# Designing an antibody against a RelE/StbE toxin

The only tryptophan in this bacterial RelE/StbE family mRNA interferase toxin sits on a strand at the site our antibody Fv covers. All structures and binding outcomes here are computed predictions, not measurements.

Target: MVLFLTKTFQKNFQKLPKNIQTKVENSLRKIHLNPYTGKKLLGELEGEFSFRLGKYRIIYFIYREKNIWIETVRHRKDVYKKK

Starting design: VH: QVQLQQSGPGLVKPSGTLSLTCAVSGASVGSFGFWSWVRQSPGRGLEWIGGIDFFGATDYSPSLKSRVTMSVDQPKNQFSLHLTSVTAADTAVYYCARRKYDLSYWGQGTLVTVSS VL: DIQLTQSPSSLSVSVGDRVTITCRASQAIRNFLAWYQQKPGKAPKLLLYAASNLQSGVPSRFSGSGSGTDFTLTISSLQPEDFATYYCQHLSSGSFFGGGTKVEIK

In silico complex, binder last:
Amino acid sequence: MVLFLTKTFQKNFQKLPKNIQTKVENSLRKIHLNPYTGKKLLGELEGEFSFRLGKYRIIYFIYREKNIWIETVRHRKDVYKKK
Amino acid sequence: QVQLQQSGPGLVKPSGTLSLTCAVSGASVGSFGFWSWVRQSPGRGLEWIGGIDFFGATDYSPSLKSRVTMSVDQPKNQFSLHLTSVTAADTAVYYCARRKYDLSYWGQGTLVTVSS
Amino acid sequence: DIQLTQSPSSLSVSVGDRVTITCRASQAIRNFLAWYQQKPGKAPKLLLYAASNLQSGVPSRFSGSGSGTDFTLTISSLQPEDFATYYCQHLSSGSFFGGGTKVEIK
């Protein structure tokens, strides 16, 4: 399943410290291998998934059971905020 | 900032292999992105050939899947297209492109003619 | 598979005209659609992504709208440099282009 990144993700990713960037990259590999490994979200983010990385969350969704779209990486306090 | 420079032969014999390379500058080919090839036959529209993501996962056009392979060369910062068993129907301008959310960076285009 | 149908296939217009080009998807694709401009001998140039987001450096006379299956590219006041062919594209790995709309200046 091909993995795509949004402009929002890339913008937020570039602001992260390099050691966190490396951990995010490793987390994307895990999501790529099994996109259902993340926690399925409810409420306003219904249909999306959250992958935990310490204080951060990687928010993504599976598009048409064909592609994985990585929407953002956010601090856990910000996950339910509008994109 | 990101630039894509294409290289490869402009003439290929029938039944041969079309091979094109796209050199990337201003970004690492191993970084985030979806590296794609698109072609356009003379007087026709755009046709997506396929692409490869930064993990090496490929997706190819169903009509070309049996004849196409794509690869990434991280040390050379390049990605490549190989299309086997070509015929005159494969004569087209070939573009490499980088896709993140959109196809925002394109190579200059390479006319490849399939002829004896 | 998702098919994209552009209309019209061509149109002749005058400078200053409002131009509307449509793209219809065979199934709902949310806002996962991009618009491109291509001039003869040149690679396509991205105009809009995610249906309505203007790419950096693209004039504000270009706008996009739509979600689901019906999408529109609008040029509010056509300029001489807007003579080109316009393509929509589904933002997916098996991405297909619309058939194109050739905009000719009358």

H: and L: mark the antibody's heavy and light chains, each numbered sequentially; unprefixed residues are the target's. Each candidate mutates the reference, the best design so far.

## H:phenylalanine 54 to leucine; L:phenylalanine 32 to leucine, L:tyrosine 49 to histidine, L:serine 92 to arginine

Problem: H:Phe54 touches Leu3, L:Phe32 meets Phe61, Tyr63 and Trp69, L:Tyr49 touches Lys7, and L:Ser92 hydrogen-bonds to Asn67. What follows from replacing them together?

Solution: Predicted affinity falls sharply. The antibody cannot be placed reliably, so the cause is unclear.

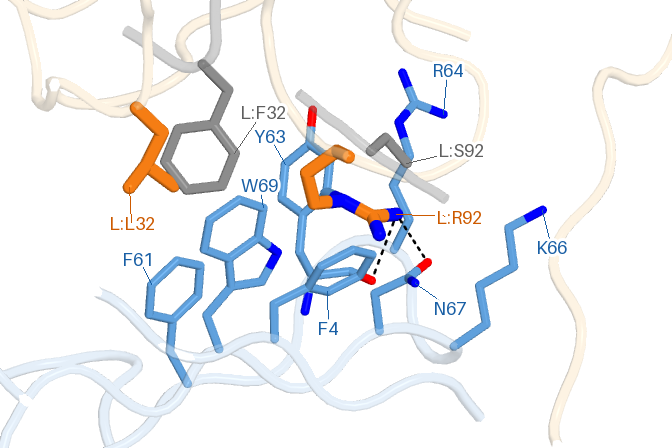
L:serine 92 to arginine and L:phenylalanine 32 to leucine near Tyr63, Asn67 and Trp69, with old side chains gray, new ones orange and target residues blue. Throughout, dashed lines are the polar contacts of just the one model drawn; the text counts only contacts that most of the models share.

## H:phenylalanine 34 to leucine, H:arginine 99 to valine, H:lysine 100 to valine; L:histidine 90 to methionine

Problem: H:Phe34 touches Val2 and Phe4, H:Arg99 touches Phe4, H:Lys100 grazes Leu5 and Gln10, and L:His90 packs against and hydrogen-bonds to Tyr63. Do aliphatic replacements suit them?

Solution: Predicted binding is reduced. H:Leu34 keeps its partners, but H:Val99 leaves Phe4, L:Met90 only brushes Tyr63, and H:Asp102 loses its salt bridge to Lys7. Any of these losses could contribute.

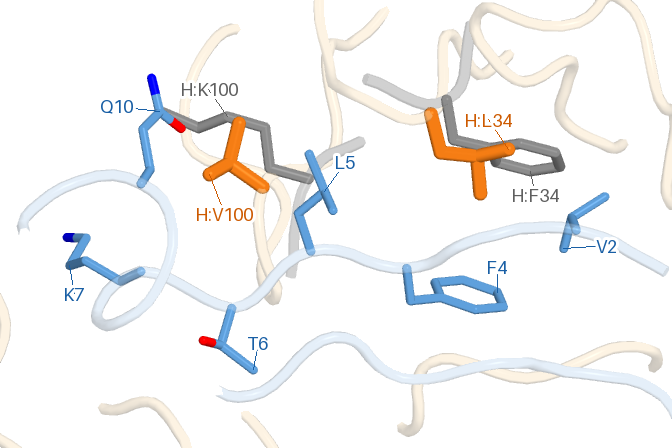
H:phenylalanine 34 to leucine and H:lysine 100 to valine near Val2, Phe4 and Leu5.

## H:phenylalanine 34 to tryptophan

Problem: This CDR-H1 ring rests on the strand residues Val2 and Phe4. Does a larger one help?

Solution: Predicted binding is essentially unchanged. Tryptophan finds the same partners, although the H:Phe32 contact with Phe13 and the H:Asp102 salt bridge disappear. We keep phenylalanine.

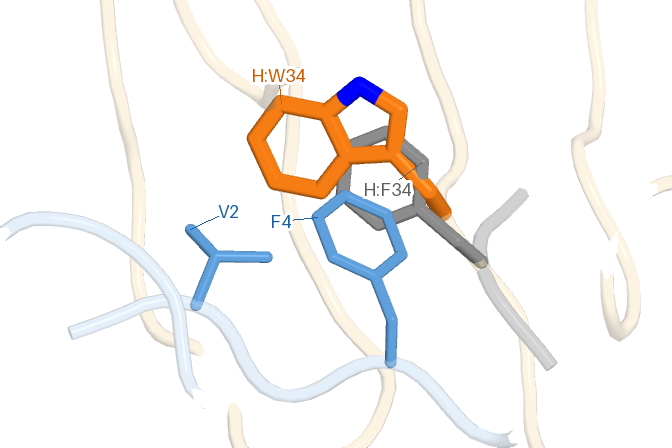
H:phenylalanine 34 to tryptophan beside Val2 and Phe4.

## H:tyrosine 101 to proline

Problem: H:Tyr101, in CDR-H3, lies against Thr6. Can proline stand in?

Solution: The mutation is predicted to be tolerated, without displacing the reference. Proline touches Lys7 and Trp69, and the L:Ile29 backbone hydrogen-bonds to Tyr63, perhaps compensating.

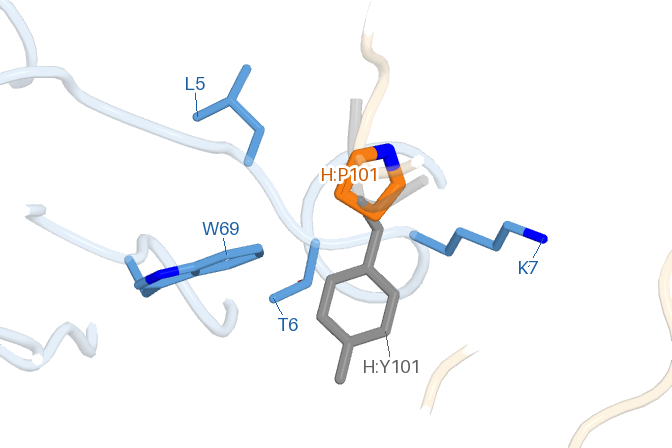
H:tyrosine 101 to proline near Thr6, Lys7 and Trp69.

## L:histidine 90 to methionine

Problem: This CDR-L3 histidine offers Tyr63 both packing and a hydrogen bond. What does methionine do alone?

Solution: The calculation disfavors it and gives no trustworthy placement. A flexible thioether is probably a poor substitute for a polar ring.

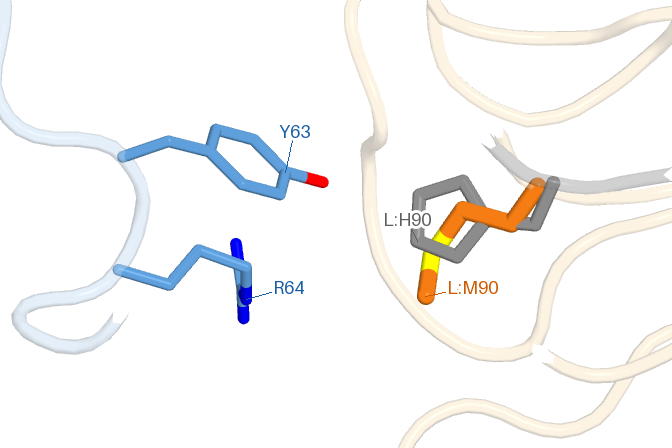
L:histidine 90 to methionine near Tyr63 and Arg64.

## H:phenylalanine 32 to tyrosine; L:alanine 28 to arginine, L:serine 92 to threonine, L:serine 93 to arginine

Problem: H:Phe32 nestles against Leu5, Phe13, Glu25 and Leu28, while L:Ala28 grazes Arg64. Both serines hydrogen-bond to Asn67, and L:Ser93 also touches Val2 and Phe4. Is there room for larger residues?

Solution: The predicted loss is large, and the binding arrangement uncertain. Arginines near Arg64, or a hydroxyl among hydrophobic residues, might be responsible.

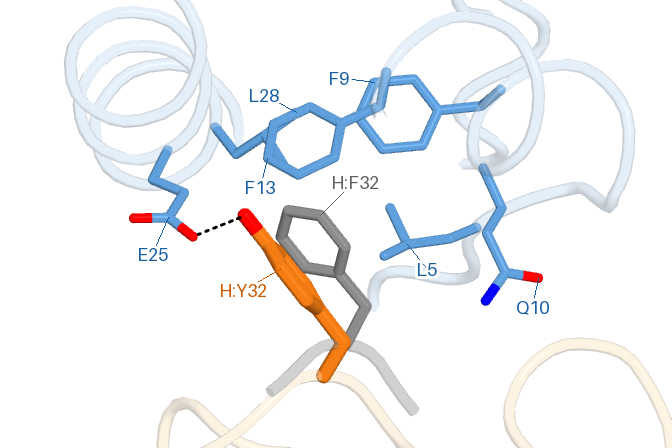
H:phenylalanine 32 to tyrosine near Leu5, Phe13 and Leu28.

## H:arginine 99 to glutamine, H:tyrosine 101 to lysine; L:glutamine 55 to proline, L:serine 93 to asparagine

Problem: H:Arg99 touches Phe4, H:Tyr101 touches Thr6, L:Gln55 hydrogen-bonds to Lys7, and L:Ser93 engages Val2, Phe4 and Asn67. How does this combination fare?

Solution: It is predicted to be severely damaging, with no dependable model of the complex. Trading a hydrogen bond for positive charge near Lys7 may contribute.

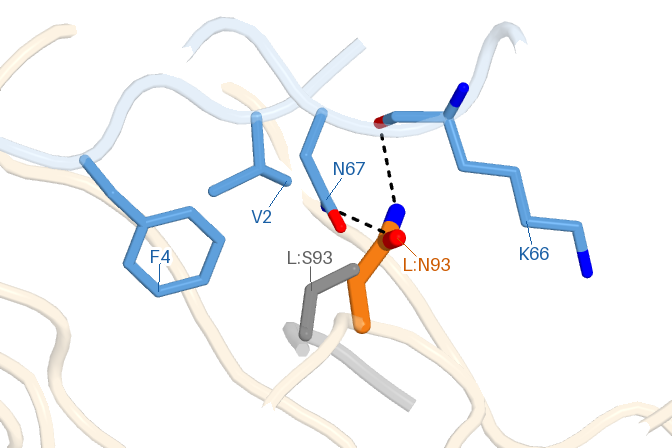
L:serine 93 to asparagine near Val2, Phe4 and Asn67.

## H:tyrosine 101 to glutamate

Problem: Can an acid replace the ring against Thr6?

Solution: Predicted affinity holds about level, and the reference stays. Glutamate touches Trp69 without forming a salt bridge. The tyrosine ring seems dispensable in this design.

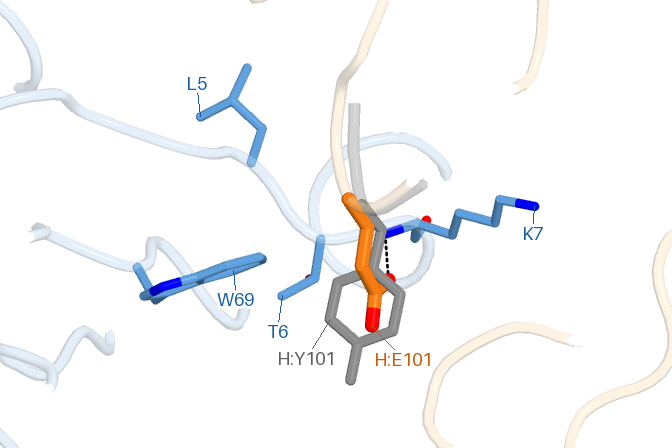
H:tyrosine 101 to glutamate near Thr6, Lys7 and Trp69.

## H:phenylalanine 34 to tryptophan, H:lysine 100 to aspartate, H:leucine 103 to aspartate; L:phenylalanine 32 to leucine

Problem: H:Phe34 covers Val2 and Phe4, H:Lys100 grazes Leu5 and Gln10, H:Leu103 has no lasting contact, and L:Phe32 meets Phe61, Tyr63 and Trp69. What happens with a more acidic CDR-H3 and these hydrophobic swaps?

Solution: Predicted affinity rises, making this the reference. H:Asp103 forms a salt bridge with Lys7, H:Asp100 has no steady partner, H:Trp34 retains Val2 and Phe4, and L:Leu32 releases Trp69. Negative charge plausibly suits this basic target, though neither aspartate is tested alone.

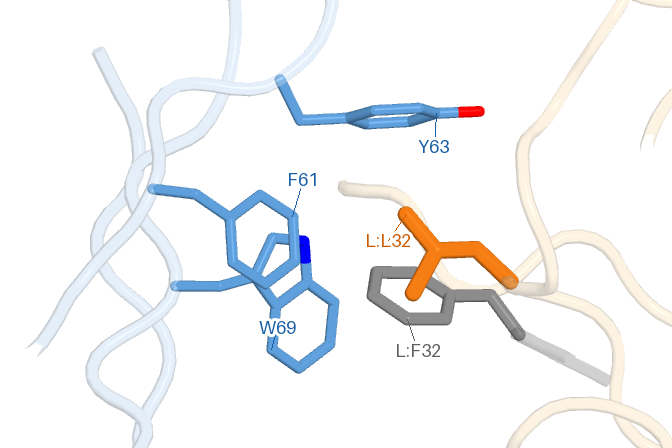
L:phenylalanine 32 to leucine beside Phe61, Tyr63 and Trp69.

## L:glycine 94 to proline

Problem: L:Gly94 merely brushes Lys66. What does restricting its backbone do?

Solution: The predicted gain is large, and this candidate becomes the reference. Proline makes no steady target contact, yet H:Phe32 gains Phe9 and Phe13, and H:Phe55 regains Leu28, while some light-chain contacts lapse. A stiffer CDR-L3 may seat the whole antibody better.

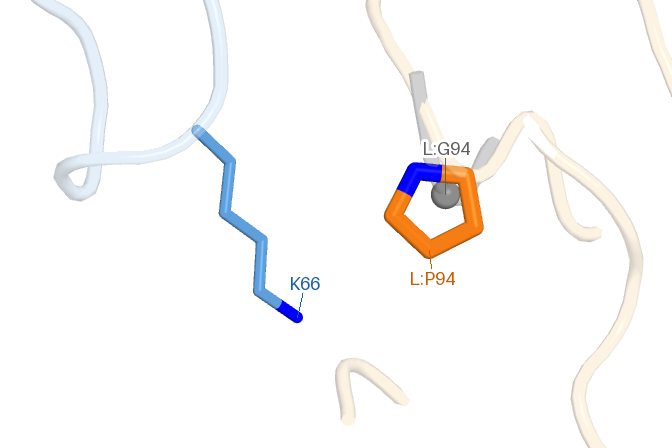
L:glycine 94 to proline near Lys66.

## L:leucine 32 to phenylalanine

Problem: In CDR-L1, L:Leu32 now touches Tyr63 and Trp69. Is the original ring preferable?

Solution: Predicted binding barely moves, so leucine stays. Phenylalanine adds Phe61, but either hydrophobic side chain apparently suffices.

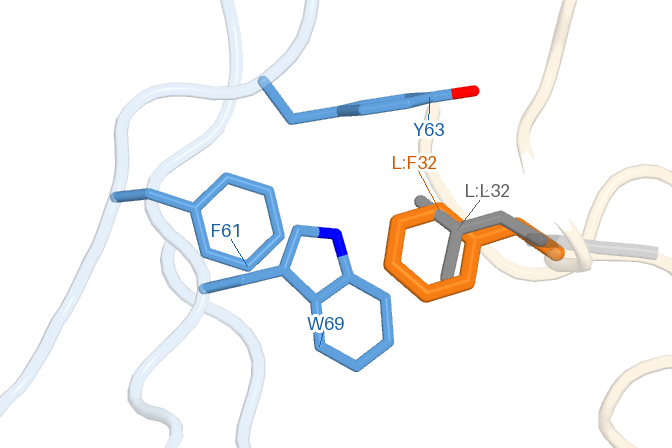
L:leucine 32 to phenylalanine beside Phe61, Tyr63 and Trp69.

## L:histidine 90 to serine

Problem: L:His90 still packs against and hydrogen-bonds to Tyr63. Can a small polar residue do its job?

Solution: Predicted binding is greatly reduced. Serine loses hold of the target, and L:Ser92 loses its hydrogen bonds to Asn67 and Trp69. Given the methionine result, both histidine's shape and its polarity probably matter.

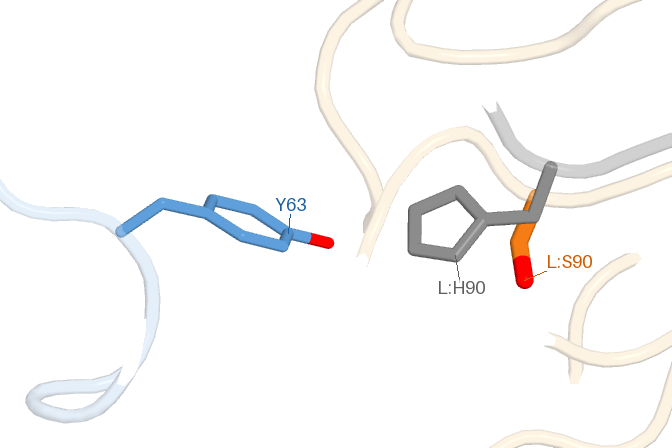
L:histidine 90 to serine near Tyr63.

## H:tyrosine 101 to leucine, H:aspartate 102 to alanine; L:alanine 28 to leucine, L:serine 93 to histidine

Problem: H:Tyr101 now touches Thr6, Lys7 and Trp69, H:Asp102 pairs with Lys7, and L:Ala28 grazes Tyr63 and Arg64. L:Ser93 touches Phe4 and bonds through its backbone to Asn67. Are these replaceable?

Solution: The calculation strongly disfavors this candidate. L:His93 preserves serine's contacts, but H:Leu101 and H:Ala102 both leave Lys7, and H:Asp53 releases Val2 and Leu3. The lost salt bridge is one plausible cause.

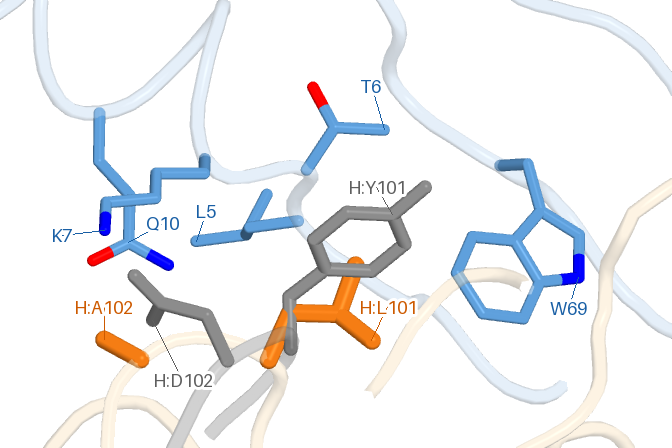
H:tyrosine 101 to leucine and H:aspartate 102 to alanine near Thr6, Lys7 and Trp69.

## H:tryptophan 34 to phenylalanine, H:arginine 99 to phenylalanine; L:leucine 91 to glutamate, L:proline 94 to glycine

Problem: H:Trp34 covers Val2 and Phe4, H:Arg99 now only skims Phe4, L:Leu91 touches Trp69, and L:Pro94 has no steady partner. What do these mutations bring?

Solution: Predicted affinity drops steeply. The mutated positions' contacts change little, and H:Asp103 takes over the Lys7 salt bridge from H:Asp102. Losing proline's rigidity is a likely but unisolated factor.

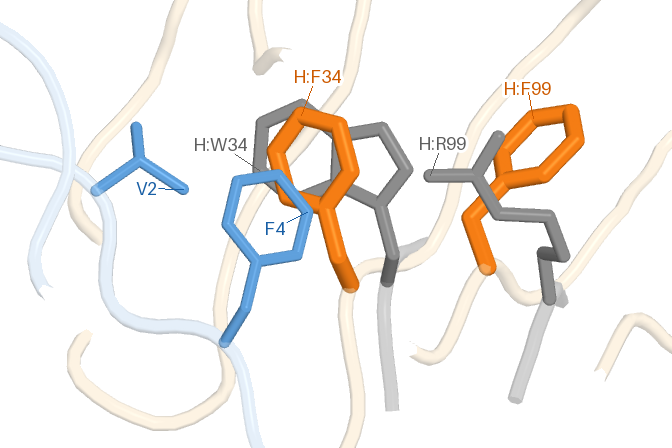
H:tryptophan 34 to phenylalanine and H:arginine 99 to phenylalanine near Val2 and Phe4.

## L:leucine 32 to tyrosine, L:histidine 90 to glutamate, L:serine 92 to asparagine, L:serine 93 to leucine

Problem: L:Leu32, L:His90 and L:Ser92 surround Tyr63, L:Ser92 also hydrogen-bonds to Asn67 and Trp69, and L:Ser93 engages Phe4 and Asn67. Can this cluster be rebuilt?

Solution: A large loss is predicted. L:Glu90 forms a salt bridge with Arg64 and L:Leu93 reaches Val2, but L:Glu90 and L:Tyr32 both miss Tyr63. The new contacts apparently cannot compensate.

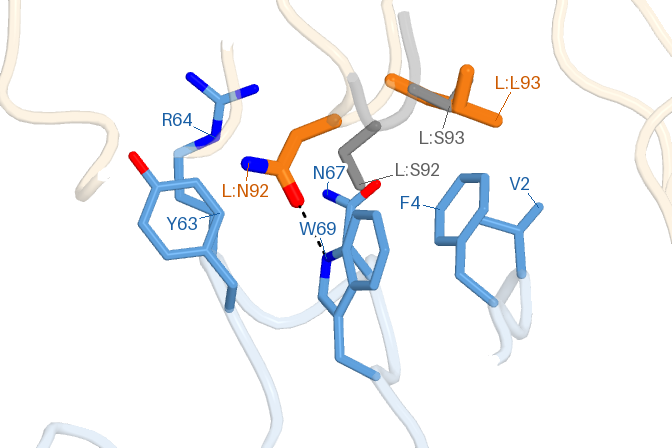
L:serine 92 to asparagine and L:serine 93 to leucine near Phe4, Tyr63 and Asn67.

## L:serine 93 to glycine

Problem: L:Ser93 touches Phe4, and its backbone hydrogen-bonds to Asn67. Does the side chain matter?

Solution: Removing it is predicted to be damaging. The backbone bond survives, but the Phe4 contact goes, and glycine may loosen the loop.

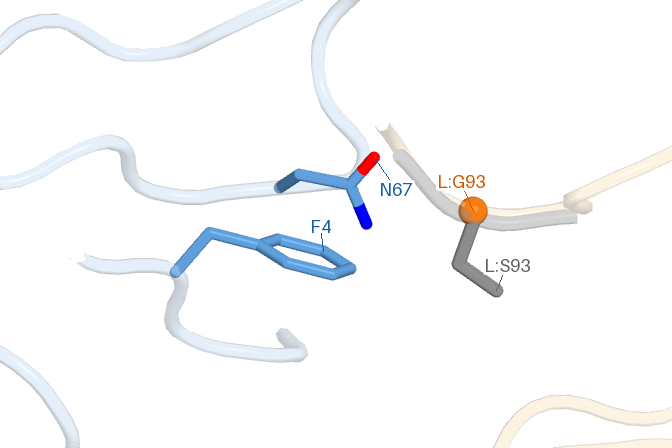
L:serine 93 to glycine near Phe4 and Asn67.

## H:phenylalanine 32 to serine; L:leucine 32 to tyrosine, L:tyrosine 49 to leucine, L:serine 93 to glycine

Problem: H:Phe32 sits against Leu5, Phe9 and Phe13, L:Leu32 touches Tyr63 and Trp69, L:Tyr49 skims Lys7, and L:Ser93 engages Phe4 and Asn67. How does this redistribution of bulk fare?

Solution: Predicted binding is much reduced. L:Tyr32 adds Phe61, but H:Ser32 only grazes Leu5, L:Leu49 leaves Lys7, and L:Gly93 loses its backbone bond. Uncovering the hydrophobic patch probably compounds glycine's cost.

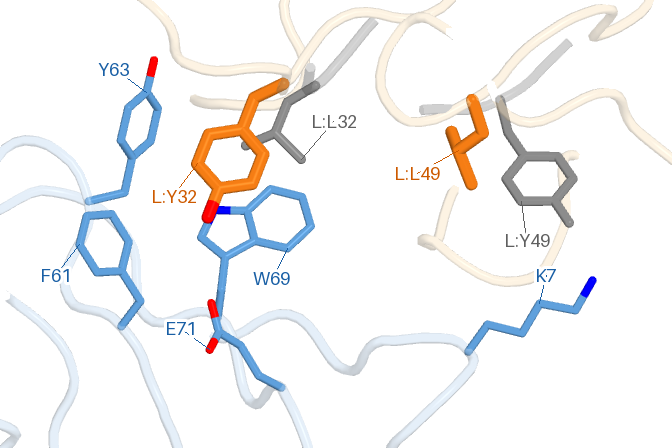
L:leucine 32 to tyrosine and L:tyrosine 49 to leucine near Lys7, Tyr63 and Trp69.

## What the predictions favor

The best design carries H:Trp34, H:Asp100, H:Asp103, L:Leu32 and L:Pro94. Its predicted binding is far better than the start's, with a moderately confident interface.

Final design: VH: QVQLQQSGPGLVKPSGTLSLTCAVSGASVGSFGWWSWVRQSPGRGLEWIGGIDFFGATDYSPSLKSRVTMSVDQPKNQFSLHLTSVTAADTAVYYCARRDYDDSYWGQGTLVTVSS VL: DIQLTQSPSSLSVSVGDRVTITCRASQAIRNLLAWYQQKPGKAPKLLLYAASNLQSGVPSRFSGSGSGTDFTLTISSLQPEDFATYYCQHLSSPSFFGGGTKVEIK

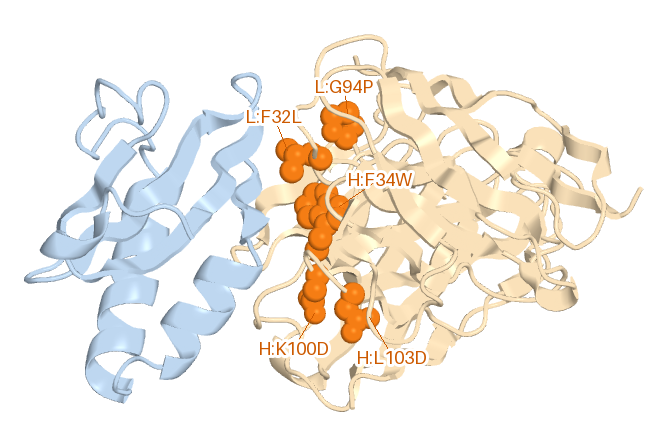
The whole final complex, target pale blue and binder pale orange, with side chains that differ from the start as orange spheres.

The clearest predicted preferences lie in CDR-L3: L:His90 against Tyr63, a side chain at L:93 to meet Phe4, and L:Pro94, probably for rigidity. Leucine or phenylalanine serves at L:32 beside Tyr63 and Trp69, as does phenylalanine or tryptophan at H:34 over Val2 and Phe4.

Less directly, the models favor aromatic packing from H:Phe32 and H:Phe55 against the target's first strand and helices, and an acidic CDR-H3 near Lys7. In the final model, H:Asp102 supplies that salt bridge.

The predictions argue against replacing L:His90 or putting glycine at L:93 or L:94. They also suggest caution about shrinking H:Phe32 or removing the acid facing Lys7, although those mutations appear only in combinations.